Biochemist: The target is the preprotein translocase subunit SecB from Streptomycetaceae: MAEASARKQLRRFGGVDELVDAAELLDVTFLEVSGRRLFDRPEERREEDDRTSLLAWLREADDGTGLEVRCRLELGNTQANFVVDAVAAFTVGEPFELEPTLQQEFIELIGVTILYPYLRESVHSTAVKLGVDTPMLSLRNPWAAARQVQHQRS

The starting design is a 70-residue minibinder: MTYIAILWHQDSRGRAARFVFPSEDGRWSVVELPDLSGDAFDEDEIEAAKEYVRRYADEDSAEAARRRLR

Backbone model:
Amino acid sequence: MAEASARKQLRRFGGVDELVDAAELLDVTFLEVSGRRLFDRPEERREEDDRTSLLAWLREADDGTGLEVRCRLELGNTQANFVVDAVAAFTVGEPFELEPTLQQEFIELIGVTILYPYLRESVHSTAVKLGVDTPMLSLRNPWAAARQVQHQRS
Amino acid sequence: MTYIAILWHQDSRGRAARFVFPSEDGRWSVVELPDLSGDAFDEDEIEAAKEYVRRYADEDSAEAARRRLR
């Protein structure tokens, strides 16, 4: 019993709701906020080069009792290129492990949701400093579409 | 531990996709390619997406693992 209890010190969660109830947001930290105005050839820039990418992933905090969701937003258009790279840090308060499906759900439902307004504001303030139009973040709800498909399939 | 990275991508042509990249033993693969816009992404674009994930998520995870080993 003691050995089995020691091997079960890593808490597991039955679903994202249980994880959300246990996790507390500690901080949001920016690793990069940048923009570069593209002024030398705006009329020759093809619209096919315009892109918005949001990369998100999760890792455990160094102390083993927390987790971090990092989002890197890259946005380019005819006027400027933008990067915002930020981390939302959470604490669970005890050692834990997460199944891949639960990691994916936490990233999409919680981590990106918390970070998205920060990413949007950073792009906005950077665009103002560069003197360019504020680009629209067009990734409004990609995780909602995926969840809708999963519900219909069950 | 298996890690998951998720990439949402949209271009000016209206193509939008959500890529899911599981990592096992530090190698990323592509598991889910929902085509939200209906237009397909070609092999070169998918490989570019995998390289992007390696550049940022893989290096971040490797750095964290090195700190745990001291």

Where do they meet?

Structural biologist: The binder's first strand pairs with the target strand carrying Thr52, Leu54 and Ala56. On one side, binder Ile4, Ile6 and Trp8 reach a helical surface that includes target Gln104, Ile107 and Glu108. On the other, the binder's helix covers target Leu55 and Trp57. Every structure and binding change here is a computed prediction, not an observation.

Biochemist: Phenylalanine in place of Leu7, arginine in place of Trp8, histidine in place of Gln10 and leucine in place of Tyr52 would impair recognition of the target. True?

Structural biologist: True, predicted recognition is severely impaired, and no reliable pose emerges. Trp8 ordinarily lies against target Leu54 and Val112, so a charge there may be costly. But the other edits also alter interface residues, and the blame cannot be divided.

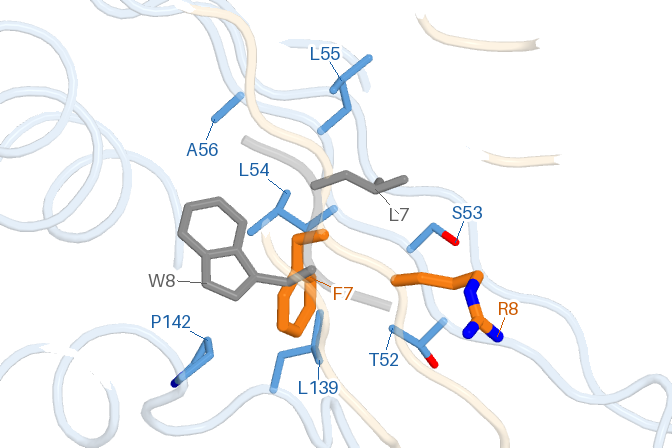
Arginine in place of Trp8 and phenylalanine in place of Leu7, overlaid on the earlier pose near target Leu54 and Leu55, with old side chains gray, new ones orange and target residues blue. Here and below, any dashes link polar atoms that lie close in one sampled model; the text counts only contacts that most of the models share.

Biochemist: How does the variant with arginine in place of Thr2 fare against the running best?

Structural biologist: About equally, by prediction. Threonine only grazes target Gln103, while arginine hydrogen-bonds to it through its backbone, which requires no particular side chain. The starting design stays.

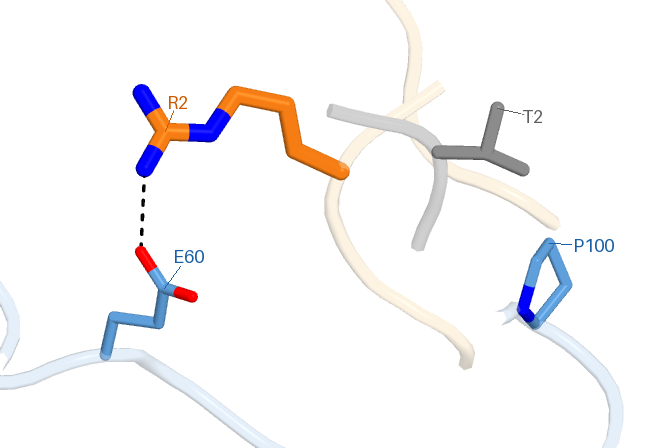
Arginine in place of Thr2, with target Glu60 and Pro100.

Biochemist: How do glutamate in place of Pro34 and valine in place of Ala57 change affinity?

Structural biologist: They raise predicted affinity, and this becomes the running best. Glu34 merely brushes target Ala146, where proline had no lasting contact. Val57, in the binder's helix, rests on target Trp57 as alanine did, but offers the ring more nonpolar surface. Binder Tyr56 also gains contact with target Leu55. This variant alone cannot separate the edits.

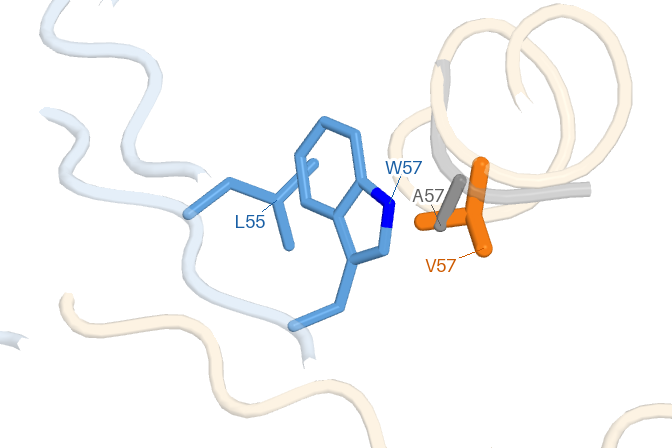
Valine in place of Ala57, with target Leu55 and Trp57.

Biochemist: Arginine in place of Ala5 and phenylalanine in place of Leu7 would impair recognition. True?

Structural biologist: True, and the predicted loss is large. Arg5 lies on target Trp57, which alanine hardly reached, and Phe7 spreads from target Leu55 to Ser53. Binder His9 loses its hydrogen bond to that serine. The larger side chains may crowd the paired strands.

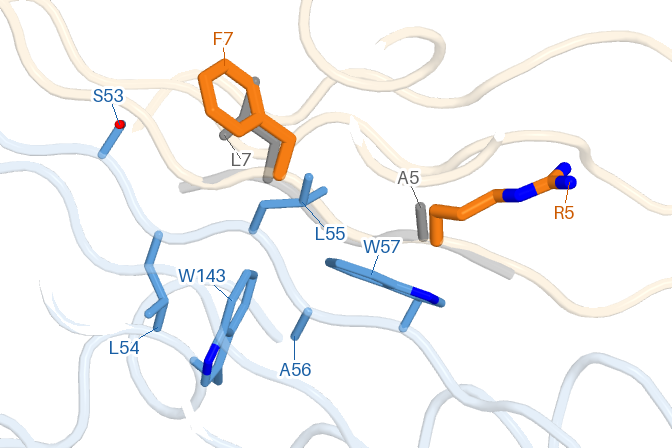
Arginine in place of Ala5 and phenylalanine in place of Leu7, with target Ser53, Leu55 and Trp57.

Biochemist: How does glutamate in place of Asp35, with alanine in place of Val57, compare with the running best?

Structural biologist: It is predicted to fare worse. Glu35 gains a backbone hydrogen bond to target Arg153, where aspartate had no stable contact. Ala57 still meets target Trp57, though with less side chain, and binder Ile4 loses contact with target Gln104.

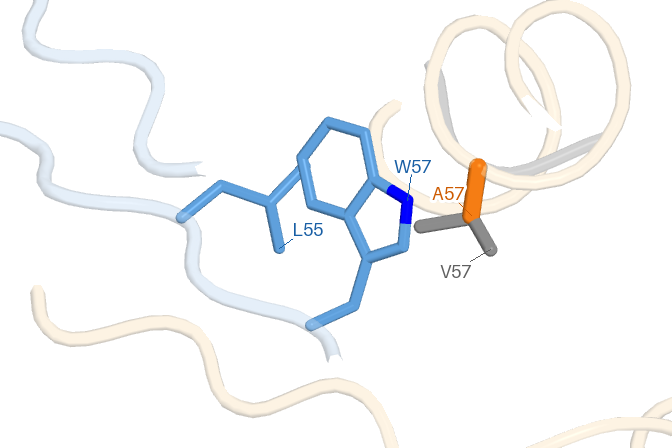
Alanine in place of Val57, with target Leu55 and Trp57.

Biochemist: What do lysine in place of Glu32 and alanine in place of Tyr56 do to affinity?

Structural biologist: They probably lower it, by prediction. Binder Tyr56 lies against target Leu55 and Arg72 and hydrogen-bonds to Arg72 and Glu74, whereas alanine only skims Leu55 and Trp57. Losing the ring and hydroxyl is the likelier cause, since Lys32 gives up just a faint contact with target Gln104.

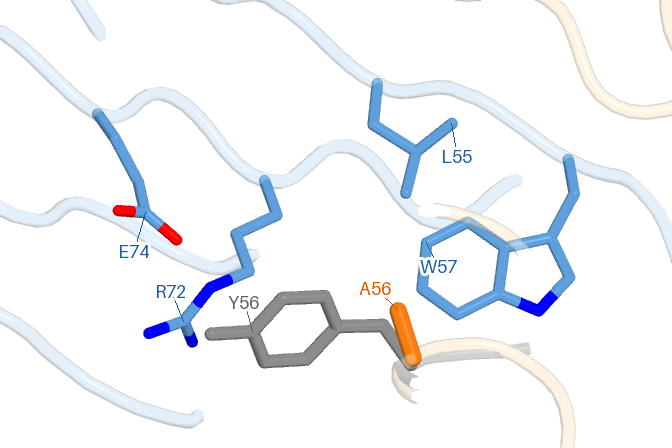
Alanine in place of Tyr56, with target Leu55, Trp57, Arg72 and Glu74.

Biochemist: Valine in place of Ile6 would impair recognition. True?

Structural biologist: Not true; predicted recognition holds steady. Valine keeps the backbone pairing with target Ala56 and the contact with Glu108, while giving up Gln104 and Ile107. A shorter branched side chain seems sufficient, but the running best keeps isoleucine.

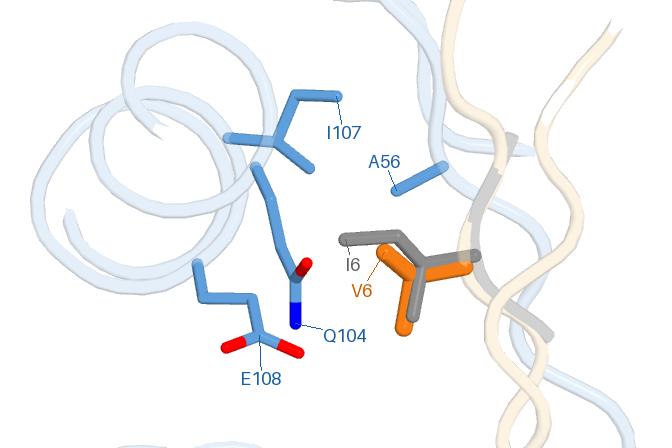
Valine in place of Ile6, with target Ala56, Gln104, Ile107 and Glu108.

Biochemist: How does a variant fare with isoleucine in place of Thr2, methionine in place of Ala5, and lysine in place of both Arg13 and Arg67?

Structural biologist: Worse than the running best, as modelled. Ile2 and Met5 settle onto target Trp57, and strand pairing extends to target Leu58 and Glu60. However, binder Ile4 leaves target Pro100, binder Ile6 and Val20 leave Gln104, and Lys67 lacks arginine's salt bridge to target Asp62. Position 13 has no firm contact either way. The gains along the strand may come at the expense of the target's helix.

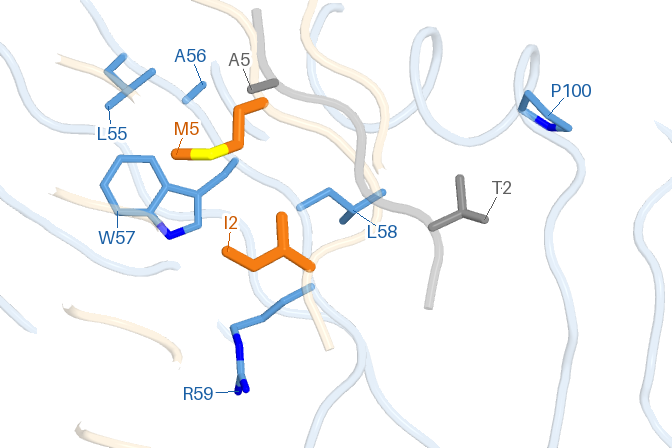
Isoleucine in place of Thr2 and methionine in place of Ala5, with target Leu55, Trp57 and Pro100.

Biochemist: How does alanine in place of Val57, by itself, change affinity?

Structural biologist: It lowers predicted affinity. Both residues touch target Trp57, so valine's extra methyl groups presumably fit the ring better. This isolates the position and supports crediting valine in the earlier gain. Val57 stays.

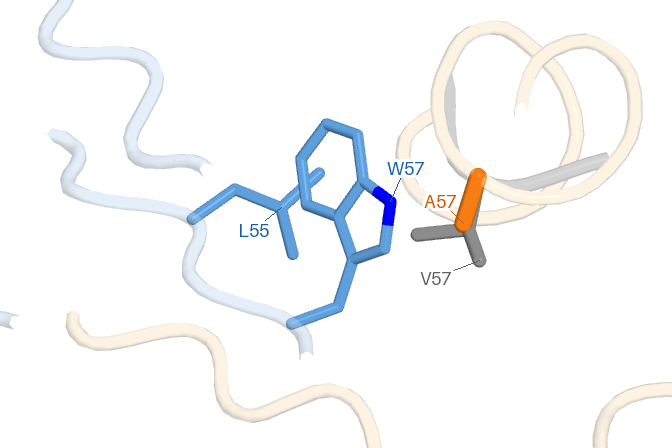
Alanine in place of Val57, beside target Trp57 and Leu55.

Biochemist: Valine in place of Ala5, phenylalanine in place of Ile6, methionine in place of Val53 and histidine in place of Arg67 would impair recognition. True?

Structural biologist: True, predicted recognition drops sharply. Val5 and Met53 press more fully on target Leu55, and Phe6 additionally reaches target Trp143. Yet His67 loses the salt bridge to target Asp62, and binder Val20 leaves target Gln104. Added bulk may spoil the fit, though no single edit is isolated.

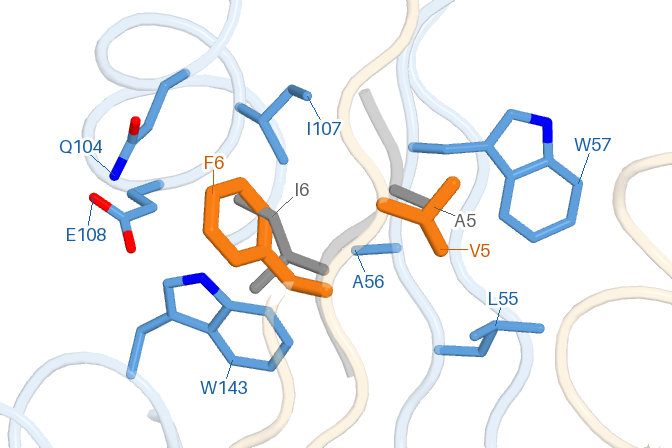
Valine in place of Ala5 and phenylalanine in place of Ile6, with target Leu55, Trp57, Ile107 and Trp143.

Biochemist: How does isoleucine in place of Leu7, with proline in place of Asp60, compare with the running best?

Structural biologist: It fares far worse in the prediction. Ile7 keeps the contact with target Leu55. But binder Asp60 hydrogen-bonds to target Trp57 and forms salt bridges with Arg59 and Arg70, all of which proline forfeits. Proline also tends to disrupt helices, making it the main suspect, even though binder Glu59 picks up target Arg70.

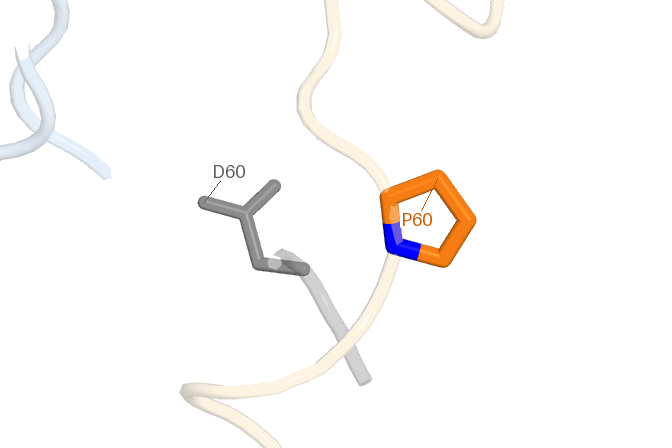
Proline in place of Asp60, with the old binder overlaid on the new pose and no target residue near enough to draw.

Biochemist: What does threonine in place of Pro22 do to affinity?

Structural biologist: It raises predicted affinity and is carried forward. Neither residue has a lasting target contact, so the interface doesn't explain this. Threonine generally suits strands better than proline and might steady the binder's second strand.

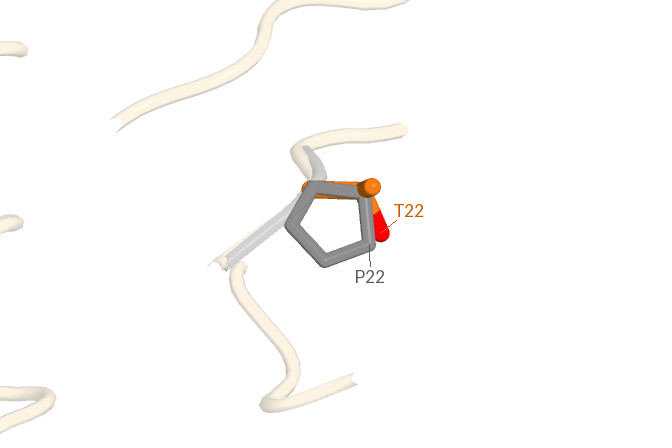
Threonine in place of Pro22, with no target residue near enough to draw.

Biochemist: Valine in place of Ile4, threonine in place of Gln10, valine in place of Asp35 and glutamate in place of Asp44 would impair recognition. True?

Structural biologist: Not true; predicted recognition improves, giving a new running best. Val4 keeps isoleucine's contacts with target Pro100, Gln103, Gln104 and Ile107, and Thr10 keeps the backbone pairing with target Thr52. Binder positions 35 and 44 stay clear of the target. The contacts offer no explanation, though valine and threonine suit strands and glutamate suits a helix.

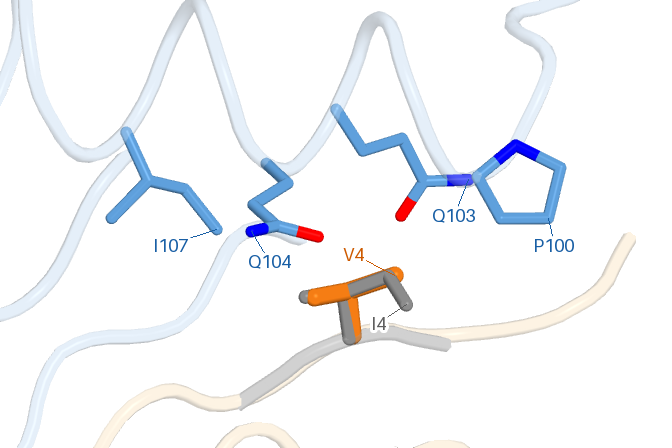
Valine in place of Ile4, with target Pro100, Gln103, Gln104 and Ile107.

Biochemist: How does tyrosine in place of Ile6 fare against the running best?

Structural biologist: Worse, by prediction. Tyrosine adds hydrogen bonds to target Gln104 and Glu108, but binder Trp8 loses contact with Glu108, and binder His9 loses its hydrogen bonds to target Thr52 and Ser53. The ring appears to gain its contacts by disturbing its neighbours.

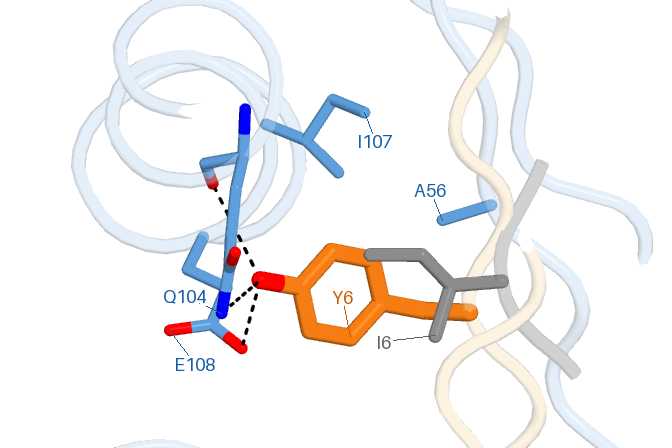
Tyrosine in place of Ile6, with target Ala56, Gln104, Ile107 and Glu108.

Biochemist: How do arginine in place of Met1 and valine in place of Ile6 change affinity?

Structural biologist: They probably leave predicted affinity unchanged. Arg1 gains backbone pairing with target Glu60, and Val6 again retains target Ala56 and Glu108. Elsewhere, binder Arg67 loses its salt bridge to target Asp62, so that bridge looks dispensable here. Neither edit is kept.

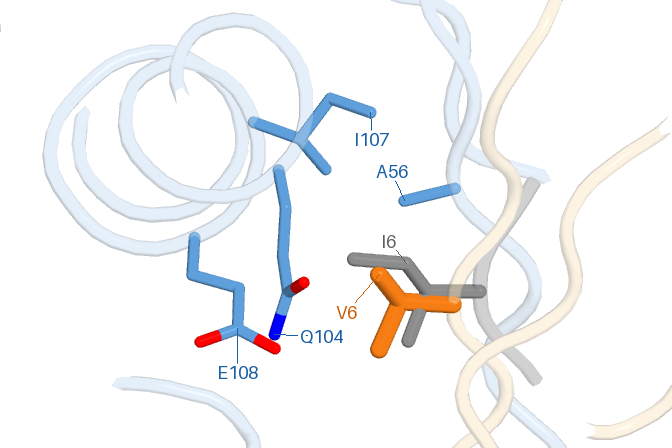
Valine in place of Ile6, beside target Ala56, Gln104, Ile107 and Glu108.

Biochemist: Phenylalanine in place of Tyr3, isoleucine in place of Asp11, phenylalanine in place of Val57 and lysine in place of Arg68 would impair recognition. True?

Structural biologist: True, predicted recognition is impaired. Binder positions 3 and 11 remain marginal, Phe57 still meets target Trp57, and Lys68 still meets target Asp62. Binder His9 loses its bond to target Thr52, and binder Arg67 its salt bridge, but the previous variant tolerates both losses. Phenylalanine may be too large, although the contacts don't settle it.

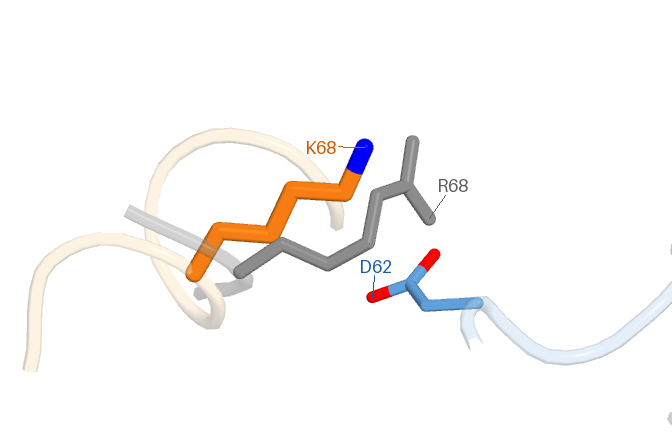
Lysine in place of Arg68, with target Asp62.

Biochemist: How does glutamate in place of Met1, with lysine in place of Ser12, compare with the running best?

Structural biologist: About equally, as computed, so neither is adopted. Glu1 grazes target Glu60, much as methionine does. Lys12 makes a backbone hydrogen bond with target Asp50, in an acidic loop that serine only brushes, but forms no salt bridge.

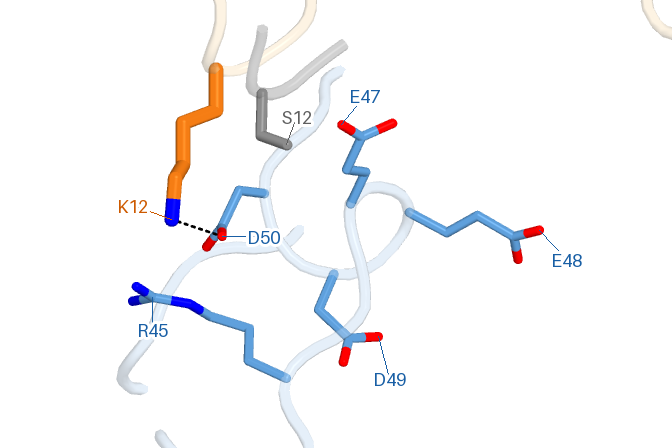
Lysine in place of Ser12, with target Glu47, Glu48, Asp49 and Asp50.

Biochemist: What do phenylalanine in place of Ile6 and glutamate in place of Asp11 do to affinity?

Structural biologist: They lower predicted affinity. Glu11 is as peripheral as aspartate. Phe6 keeps isoleucine's partners, but binder Val4 loses its hold on target Gln103, and binder His9 its bond to target Thr52. Together with the tyrosine result, this suggests a ring fits position 6 poorly.

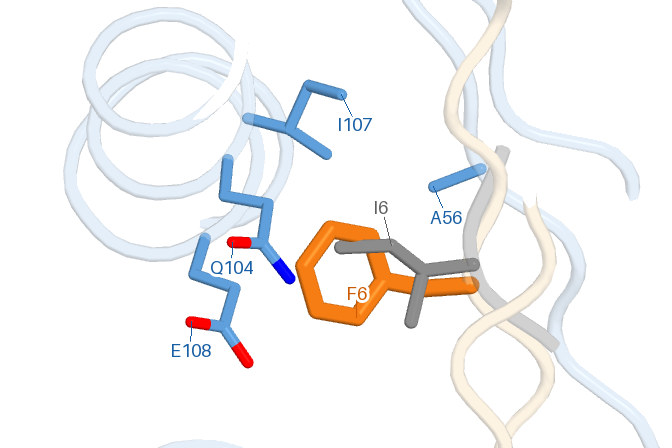
Phenylalanine in place of Ile6, with target Ala56, Gln104, Ile107 and Glu108.

Biochemist: Glutamate in place of Val53 would impair recognition. True?

Structural biologist: Not true; predicted recognition stays steady. Glutamate lies against target Leu55, which valine scarcely reaches, perhaps using its methylene groups while leaving the charge exposed. The running best keeps valine.

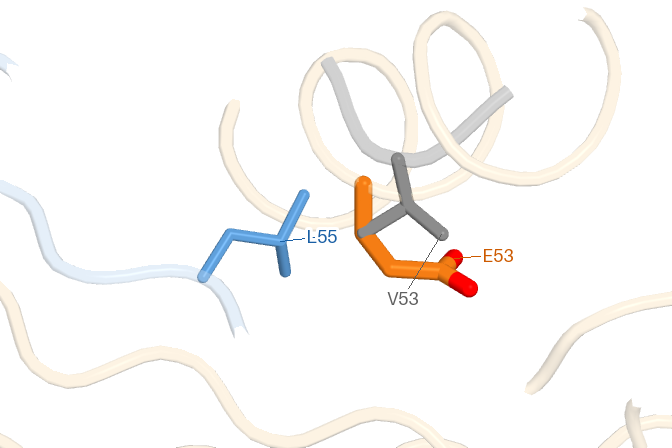
Glutamate in place of Val53, with target Leu55.

Biochemist: Which design is best overall?

Structural biologist: The one combining Val4, Thr10, Thr22, Glu34, Val35, Glu44 and Val57. Its modelled interface is confident, and it is predicted to bind far better than the starting design.

Its sequence is: MTYVAILWHTDSRGRAARFVFTSEDGRWSVVELEVLSGDAFDEEEIEAAKEYVRRYVDEDSAEAARRRLR

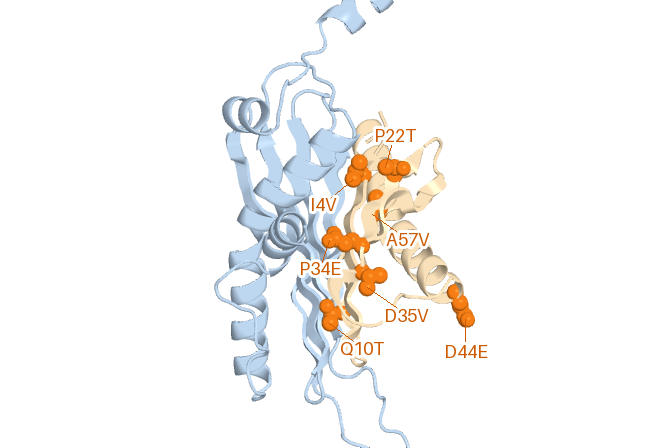
The final complex, with the target pale blue, the binder pale orange and side chains that differ from the start as orange spheres.

Biochemist: What does this target want from a binder?

Structural biologist: The predictions favor a strand paired with target Thr52, Leu54 and Ala56, carrying compact branched side chains at binder positions 4 and 6 against the target's helix. The best design also retains Leu7 on target Leu55, Trp8 on target Leu54 and Val112, His9 bonded to target Ser53, and Arg18 paired with target Glu108, though none is varied alone.

On the binder's helix, they favor valine over alanine at 57, against target Trp57. They also support tyrosines at 52 and 56, covering target Leu55 and bonding to Glu74 and Arg72, and aspartate at 60, facing target Arg59 and Arg70. Away from the interface, threonine is preferred to proline at binder position 22, while positions 1, 2, 12 and 53 tolerate the charged residues tried.

They argue against rings at binder position 6 and, less certainly because those edits come in groups, against extra bulk at 5 and 7, a charge at 8 and proline at 60. A new contact is worth little if it unsettles the contacts beside it.